User: The target is an archaeal GFO/IDH/MocA-like oxidoreductase domain-containing protein.

Target sequence: MSSKRVGPYNPRIRDVGIIIDLGVHDIDIMSFLLEEKVKTVYATGGKRIHPFEDFATILMTFGNTCTGLIDTNWHTPHKVRSLTVVADKGIAEVDYIEQKLILFDKEWEKDAKIERKEPLAIELDCFINYLKKNTAPPVSGEEGLHALEVAISAIDSYMNNKIIKI

Starting binder: NHSHKYNGRAQRILLFLVRAAESLLRIEGDLKRAQRTVNSGKRFARYYPVSQELVDAIDFLDKLVKSQ

Folding the sequences together gives this model.
């Protein structure tokens, strides 16, 4: 699966970088949807205008067959917050800004309000509702701890150009 | 002293990691997870502005976990 979490620079957060501020959310989302913990992480990133990383690409593995890719930056004039899940039965696209779920299967001409009740669509719909309720700080409970530890390992990965095992 | 001025996101994150590691060690008795959380806290403190008090706390927990 892959996510994009990009937008303009926000000076509100000054003492951490984008991996901690934004990237941790997509780590948590991917781990939640897969019901798997991250096994390895590799990240690239850097600093252009912020004292800490303000863009990053984070690659993760979740056991044997699942990967996650996060693309995040503070250099895009328009906010994009999206997730694409590729599965054997089709593709799901989530838009967090518009709060939409779009499913693509062998009938690729589906609109944004399709009533097909596939297992993946149900899980993603529950997850979208979870996101609406969970706008609190990214680190709470055991799942939040894992996502934070992965985010910190991603920072270590980009700083040292190394794959990190979780 | 300068350490008393730390009230940002980084400080709150390291405080959370310290409390999580202590709970894993003292309440749950999960040494492997406690060590993993301590290691994350030490990495975080290397890169972000946090108080010396929290650095000392995470280092103390590191020694405590390793002594078990």
């Amino acid at each position: 699966m892959s996510s994009k979490r990009v937008g303009p620079y926000n000076p509100r957060i000054r003492d951490v970088g984008i991996i901690i501020d934004l990237g941790v959310h997509d780590i948590d989302i991917m781990s939640f949807l897969l019901e798997e913990k991250v096994k390895t992480v590799y990240a690239t990133g850097g600093k252009r205008i912020h004292p800490f990383e303000d863009f990053a690409t984070i690659l993760m593995t979740f056991g044997n067959t699942c990967t996650g890719l996060i693309d995040t930056n503070w250099h895009t004039p328009h906010k994009v917050r999206s997730l694409t899940v590729v599965a054997d039965k089709g593709i799901a696209e989530v838009d967090y800004i518009e709060q939409k779920l779009i499913l693509f299967d062998k009938e690729w001409e589906k609109d944004a309000k399709i009533e097909r009740k596939e297992p993946l669509a149900i899980e993603l719909d529950c997850f979208i509702n979870y996101l609406k309720k969970n706008t609190a700080p990214p680190v709470s409970g055991e799942e939040g701890l894992h996502a934070l530890e992965v985010a910190i390992s991603a920072i270590d990965s980009y700083m040292n150009n190394k794959i990190i095992k979780i | 002293n300068h350490s008393h001025k730390y009230n940002g996101r980084a400080q709150r994150i390291l405080l959370f990691l310290v409390r999580a590691a202590e709970s894993l060690l003292r309440i749950e008795g999960d040494l492997k997870r406690a060590q993993r959380t301590v290691n994350s806290g030490k990495r975080f403190a290397r890169y972000y502005p946090v108080s010396q008090e929290l650095v000392d706390a995470i280092d103390f927990l590191d020694k405590l976990v390793k002594s078990q």

Expert: All structures and effects described here are a model's predictions, plausible but untested by experiment.

User: The first mutant combines p.Gly8Arg, p.Arg9Tyr, p.Leu17Val and p.Pro49Arg. In the binder, Gly8 grazes target Asp15, Arg9 pairs with target Asp21, Leu17 meets target Leu148, and Pro49 meets target Asp15 and Phe52. Should we expect improvement?

Expert: No, expect a steep decline. The model cannot place this mutant reliably, so the cause is unclear.

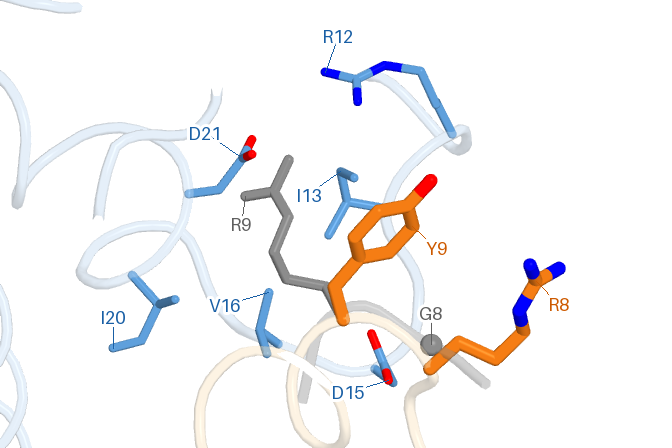
Overlay of p.Arg9Tyr and p.Gly8Arg on the earlier pose near target Asp15 and Asp21, with old side chains gray, new ones orange and target residues blue. Only one of the repeated predictions is pictured each time, with dashes for its possible hydrogen bonds; only those that persist from model to model count as bonds in the text.

User: Does p.Arg43Ile, in helix 2, affect binding? The arginine forms a salt bridge with target Asp156.

Expert: Yes, it is predicted to strengthen binding, and becomes the running best. Isoleucine rests against target Ile152 and Asp156. Covering hydrophobic surface probably outweighs the lost salt bridge.

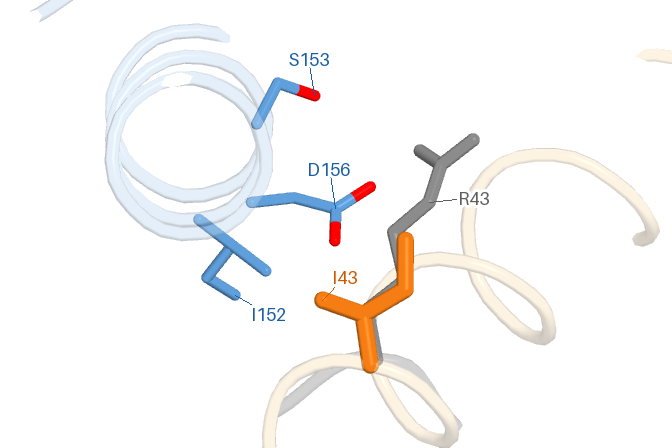
Close-up of p.Arg43Ile with target Ile152 and Asp156.

User: Would p.Arg9Tyr, p.Ile13Trp, p.Phe16Ala and p.Arg46His hurt the grip? Besides Arg9's bridge, Ile13 touches target Leu148, Phe16 covers target Leu145 and Leu148, and Arg46 grazes target Asp156.

Expert: Yes, predicted binding weakens greatly. Trp13 reaches additional target residues, but Ala16 leaves both leucines, Tyr9 loses the bridge and His46 makes no lasting contact. Uncovering the leucines may contribute.

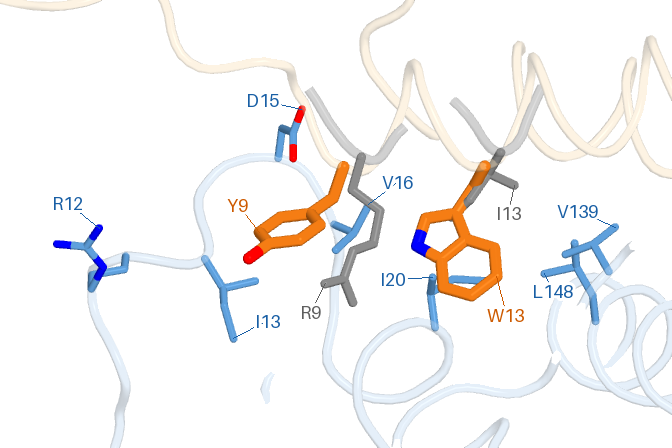
Close-up of p.Arg9Tyr and p.Ile13Trp with target Val16, Ile20 and Leu148.

User: Is p.Arg9Gln with p.Arg33Asn, p.Ser40Ala and p.Tyr47Leu an improvement? Arg9 has its bridge, Arg33 skims target Glu142 and Glu149, Ser40 meets the latter, and Tyr47 hydrogen-bonds to target Asp156 and Asn160.

Expert: No, a large predicted regression. Ala40 adds target Ile152, but Gln9 loses the bridge and Asn33 disengages. Leu47 keeps target Ile155 and Met159 but neither hydrogen bond, a plausible cost.

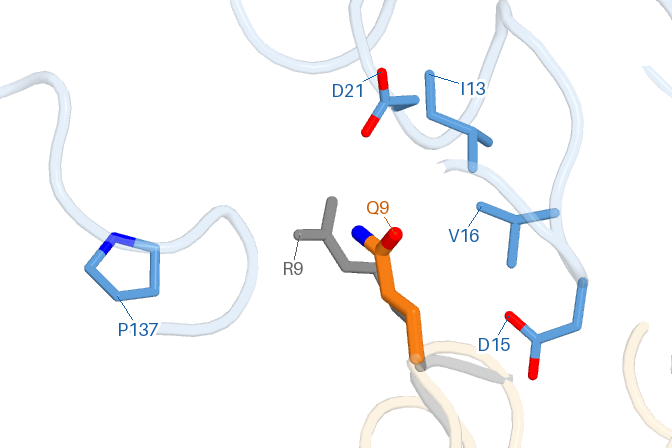
Close-up of p.Arg9Gln with target Asp15, Val16 and Asp21.

User: Should p.Arg9Glu alone help? Besides bridging, this helix 1 arginine touches target Val16 and makes a backbone hydrogen bond with target Asp15.

Expert: No, expect no meaningful change. Glutamate keeps those two contacts and pairs with target Arg14, perhaps offsetting repulsion from target Asp21. The original bridge looks dispensable.

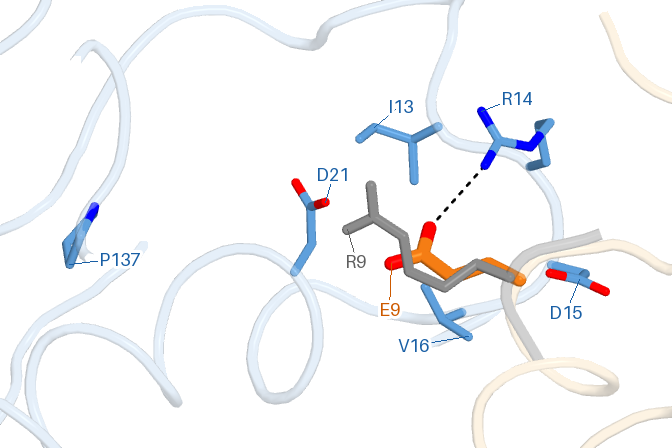
Close-up of p.Arg9Glu with target Arg14 and Asp21.

User: Do p.Arg9His, p.Gln11Asn, p.Ala20Leu and p.Leu24Trp change anything? Arg9 and Gln11 border target Asp15, Ala20 sits against target Leu145, and Leu24 grazes it.

Expert: Yes, predicted binding is far weaker, with no dependable pose. Two bulkier side chains might crowd that leucine.

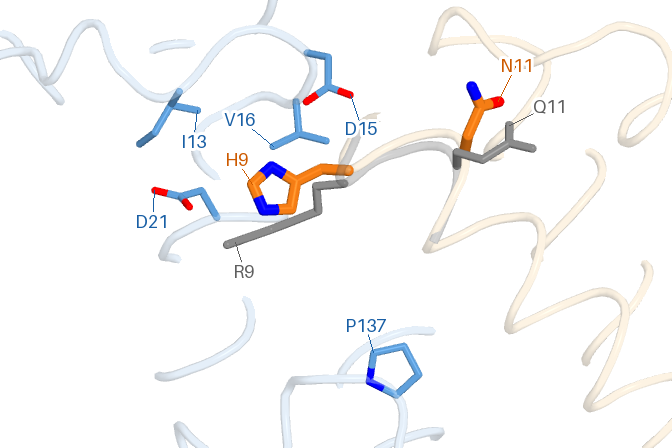
Close-up of p.Arg9His and p.Gln11Asn with target Asp15 and Asp21.

User: Would p.Arg9Glu, p.Leu24His, p.Phe60Asp and p.Leu64Ala hurt? Arg9 and Leu24 sit as before, while Phe60 and Leu64, in helix 3, have no steady target contacts.

Expert: No, predicted binding improves, and all four join the running best. Glu9 keeps target Val16, His24 skims target Glu142 and Leu145, and Asp60 and Ala64 stay off the interface. These contacts don't explain the gain.

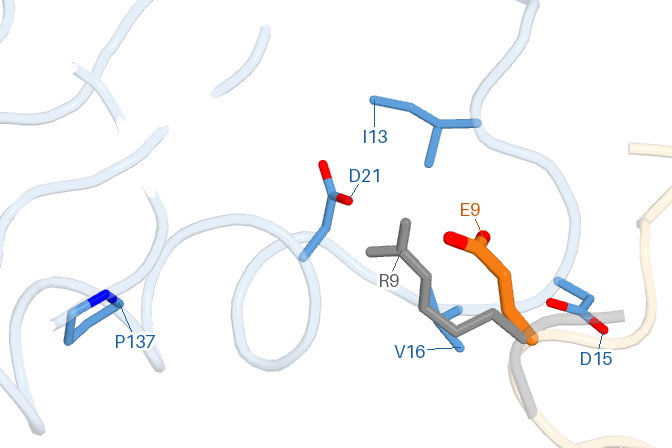
Close-up of p.Arg9Glu with target Val16 and Asp21.

User: Is p.Lys5Glu with p.Tyr6Ile, p.Glu9Arg and p.Ser40Ile an improvement? Loop residues Lys5 and Tyr6 are unengaged, Glu9 touches target Val16, and Ser40 touches target Glu149.

Expert: No, a predicted regression. The loop stays unengaged, and Arg9 bonds to target Asp15 without recovering its bridge. Ile40 adds target Ile152, but its bulk may explain why binder Thr37 loses a hydrogen bond to target Glu149.

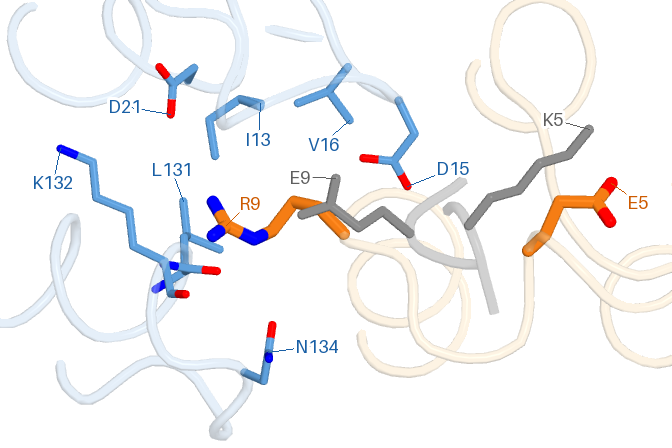
Close-up of p.Glu9Arg and p.Lys5Glu with target Asp15, Asp21 and Lys132.

User: Should we expect gains from p.Ala10Phe, p.Arg33His, p.Tyr47Leu and p.Tyr48Ser? Ala10 makes a backbone hydrogen bond with target Asp15, Arg33 now bridges target Glu142 and Glu149, and the tyrosines flank target Ile155.

Expert: No, expect a sharp decline, with no reliable placement. Losing both aromatic rings and the arginine's charge could remove several anchors at once.

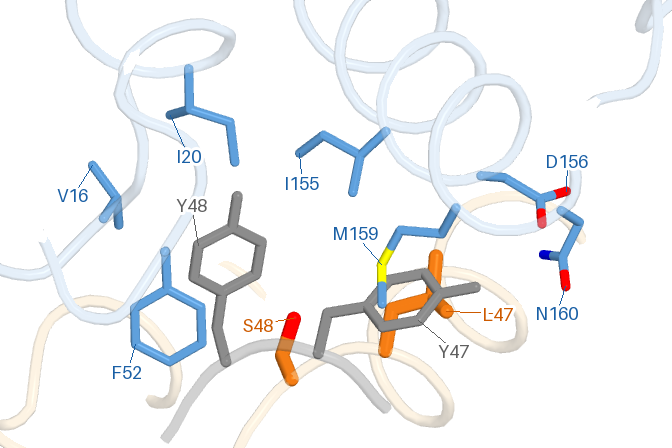
Close-up of p.Tyr47Leu and p.Tyr48Ser with target Phe52, Ile155 and Asn160.

User: Do p.Glu9Gln, p.Phe16Leu, p.Arg33Pro and p.Phe44Leu matter? Glu9 touches target Val16, Phe16 covers the target's leucines, Arg33 bridges its glutamates, and Phe44 spans target Ile20 and Ile152.

Expert: Yes, they greatly weaken predicted binding. Gln9 bonds to target Asp15, but Leu16 only skims target Leu148, Leu44 loses target Ile20, and Pro33 disengages. The leucines seem too small, and proline may distort helix 2.

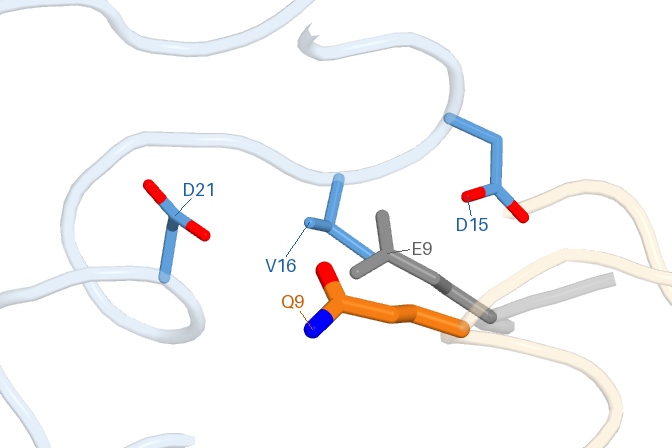
Close-up of p.Glu9Gln near target Asp15 and Val16, with the old binder overlaid on the new pose.

User: Would p.Arg36Lys with p.Ser67Ala loosen the grip? Arg36 leans on target Glu149, while Ser67 is off the interface.

Expert: No, predicted binding holds steady. Lys36 brushes target Glu149 and Ile166, and Ala67 remains unengaged. Both positions appear peripheral.

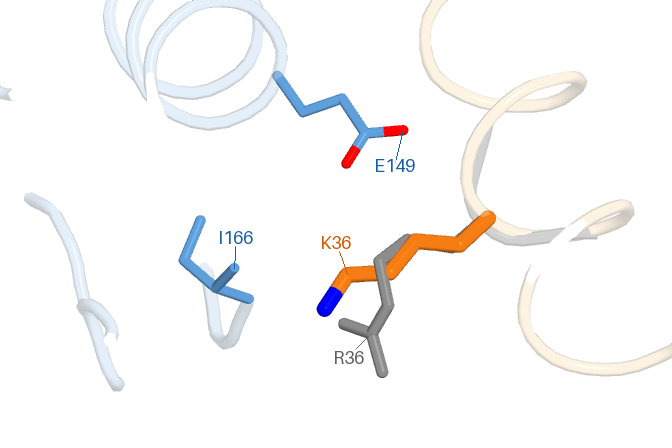
Close-up of p.Arg36Lys with target Glu149 and Ile166.

User: Is p.Arg36Lys alone an improvement, given the arginine's contact with target Glu149?

Expert: No, it is predicted to be neither better nor worse. Lysine makes the same light contacts, and preserving positive charge may suffice.

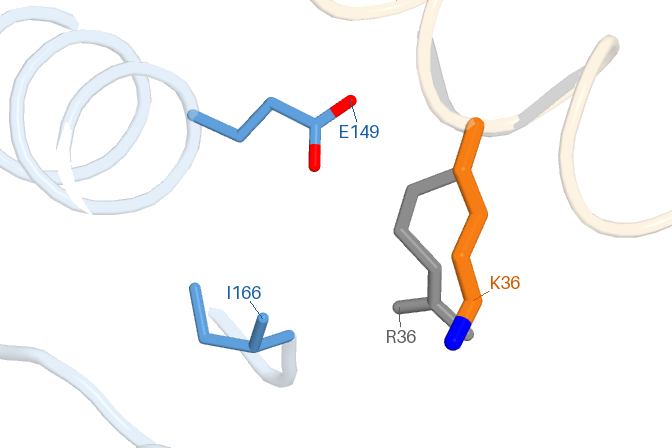
The lone p.Arg36Lys replacement beside target Glu149 and Ile166.

User: Should p.Glu9Gln with p.Arg33Glu help? Glu9 touches target Val16, and Arg33 bridges target Glu142 and Glu149.

Expert: No, expect a decline. Gln9 keeps its neighbour and bonds to target Asp15, whereas Glu33 loses both bridges. Putting negative charge beside two glutamates is the likelier cause.

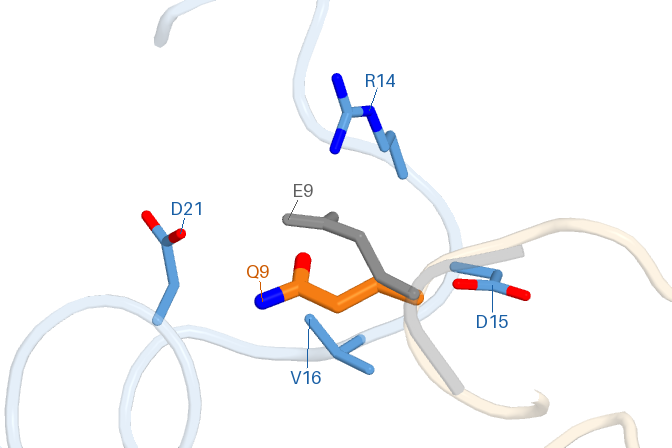
Close-up of p.Glu9Gln with target Asp15 and Val16.

User: Do p.Lys5Asn, p.Glu9Arg, p.Ile43Pro and p.Tyr47Trp have any effect? Lys5 is unengaged, Glu9 meets target Val16, Ile43 covers target Ile152, and Tyr47 bonds to target Asp156 and Asn160.

Expert: Yes, predicted binding falls steeply, and the pose is uncertain. Proline could disrupt helix 2, and tryptophan lacks tyrosine's hydroxyl, but neither is tested alone.

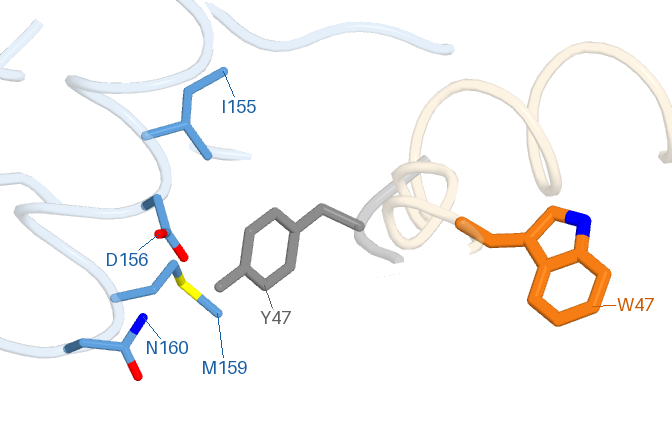
Overlay of p.Tyr47Trp on the earlier pose near target Asp156 and Asn160.

User: Would p.Arg46Lys hurt? The arginine now forms a salt bridge with target Asp156.

Expert: No, binding is expected to hold. Lysine only grazes the aspartate, suggesting this bridge adds little.

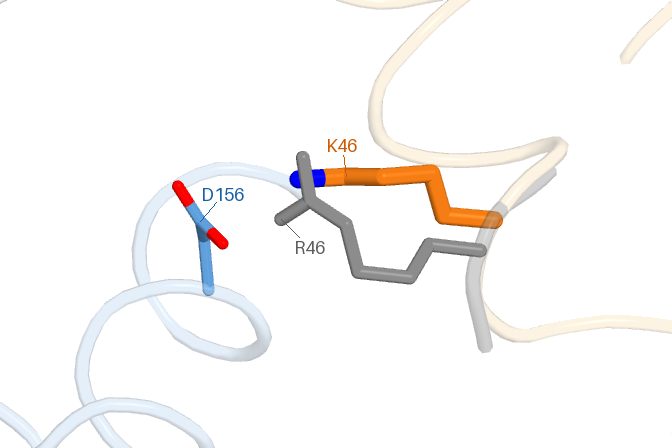
Close-up of p.Arg46Lys with target Asp156.

User: Is p.Asp59Asn, at a helix 3 position without steady target contact, an improvement?

Expert: No, the prediction is essentially unchanged. Asparagine also stays clear, so the lost charge probably matters little.

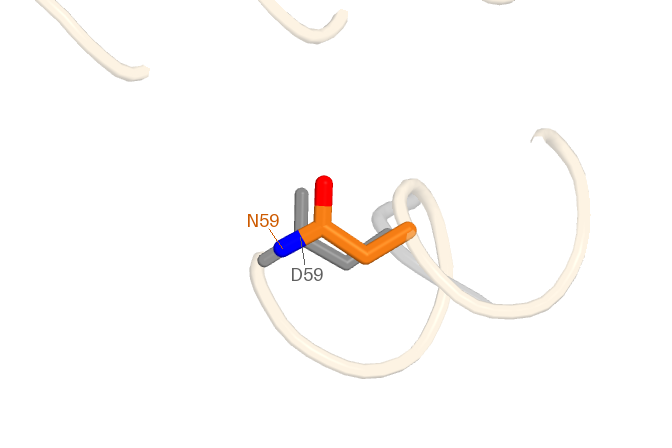
Close-up of p.Asp59Asn, with no target residue nearby.

User: Should we expect better from p.Lys5Ser, p.Ala20Gly, p.His24Asn and p.Thr37Ile? Lys5 is unengaged, Ala20 and His24 border target Leu145, and Thr37 hydrogen-bonds to target Glu149.

Expert: No, expect little change. Ser5 stays free, and Gly20 loosens contact with target Leu145. Ile37 trades its hydrogen bond for packing against that leucine, while Asn24 bonds to target Glu142. Gains and losses may cancel.

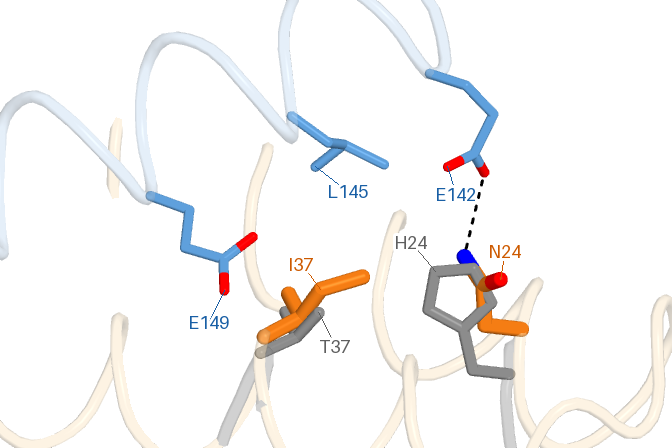
Close-up of p.His24Asn and p.Thr37Ile with target Glu142, Leu145 and Glu149.

User: Do p.Gln11Asn and p.Tyr48Leu affect binding? Gln11 has no steady contact, while loop residue Tyr48 touches target Val16, Phe52 and Ile155 and hydrogen-bonds to target Glu53.

Expert: Yes, they strengthen predicted binding and enter the running best. Asn11 stays unengaged, and Leu48 keeps only target Val16 and Phe52. Leucine may fit that hydrophobic patch better, though neither replacement is isolated.

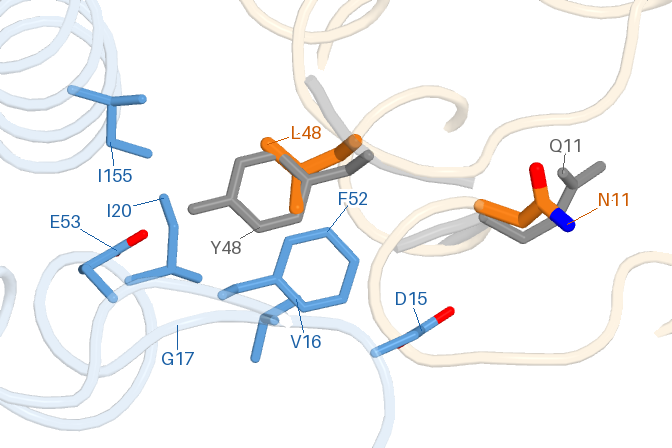
Close-up of p.Tyr48Leu and p.Gln11Asn with target Val16, Phe52 and Glu53.

User: Which design is best overall?

Expert: That mutant, which is predicted to bind far better than the start, with a confidently modelled interface. It carries p.Arg9Glu, p.Gln11Asn, p.Leu24His, p.Arg43Ile, p.Tyr48Leu, p.Phe60Asp and p.Leu64Ala.

Final binder: NHSHKYNGEANRILLFLVRAAESHLRIEGDLKRAQRTVNSGKIFARYLPVSQELVDAIDDLDKAVKSQ

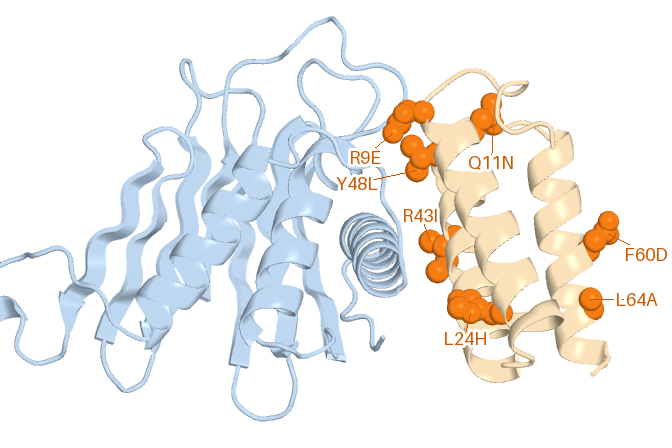
The final complex, with the target pale blue, the binder pale orange and changed side chains as orange spheres.

User: What does this target want from a binder?

Expert: The predictions favor hydrophobic cover with a few polar anchors. Binder Ile13, Phe16, Leu17 and Ala20 cover target Leu145 and Leu148. Binder Ile43 and Phe44 cover target Ile152, and Leu48 and Pro49 meet target Phe52. They also favor positive Arg33 facing the target's glutamates, and Tyr47, whose ring packs while its hydroxyl can hydrogen-bond. Binder position 9 accepts either charge, and lysine serves at 36 or 46.

They disfavor shrinking the phenylalanines, replacing Tyr47, reversing Arg33's charge, adding bulk at binder positions 20 or 40, and putting proline within helix 2, although each warning rests on combined replacements.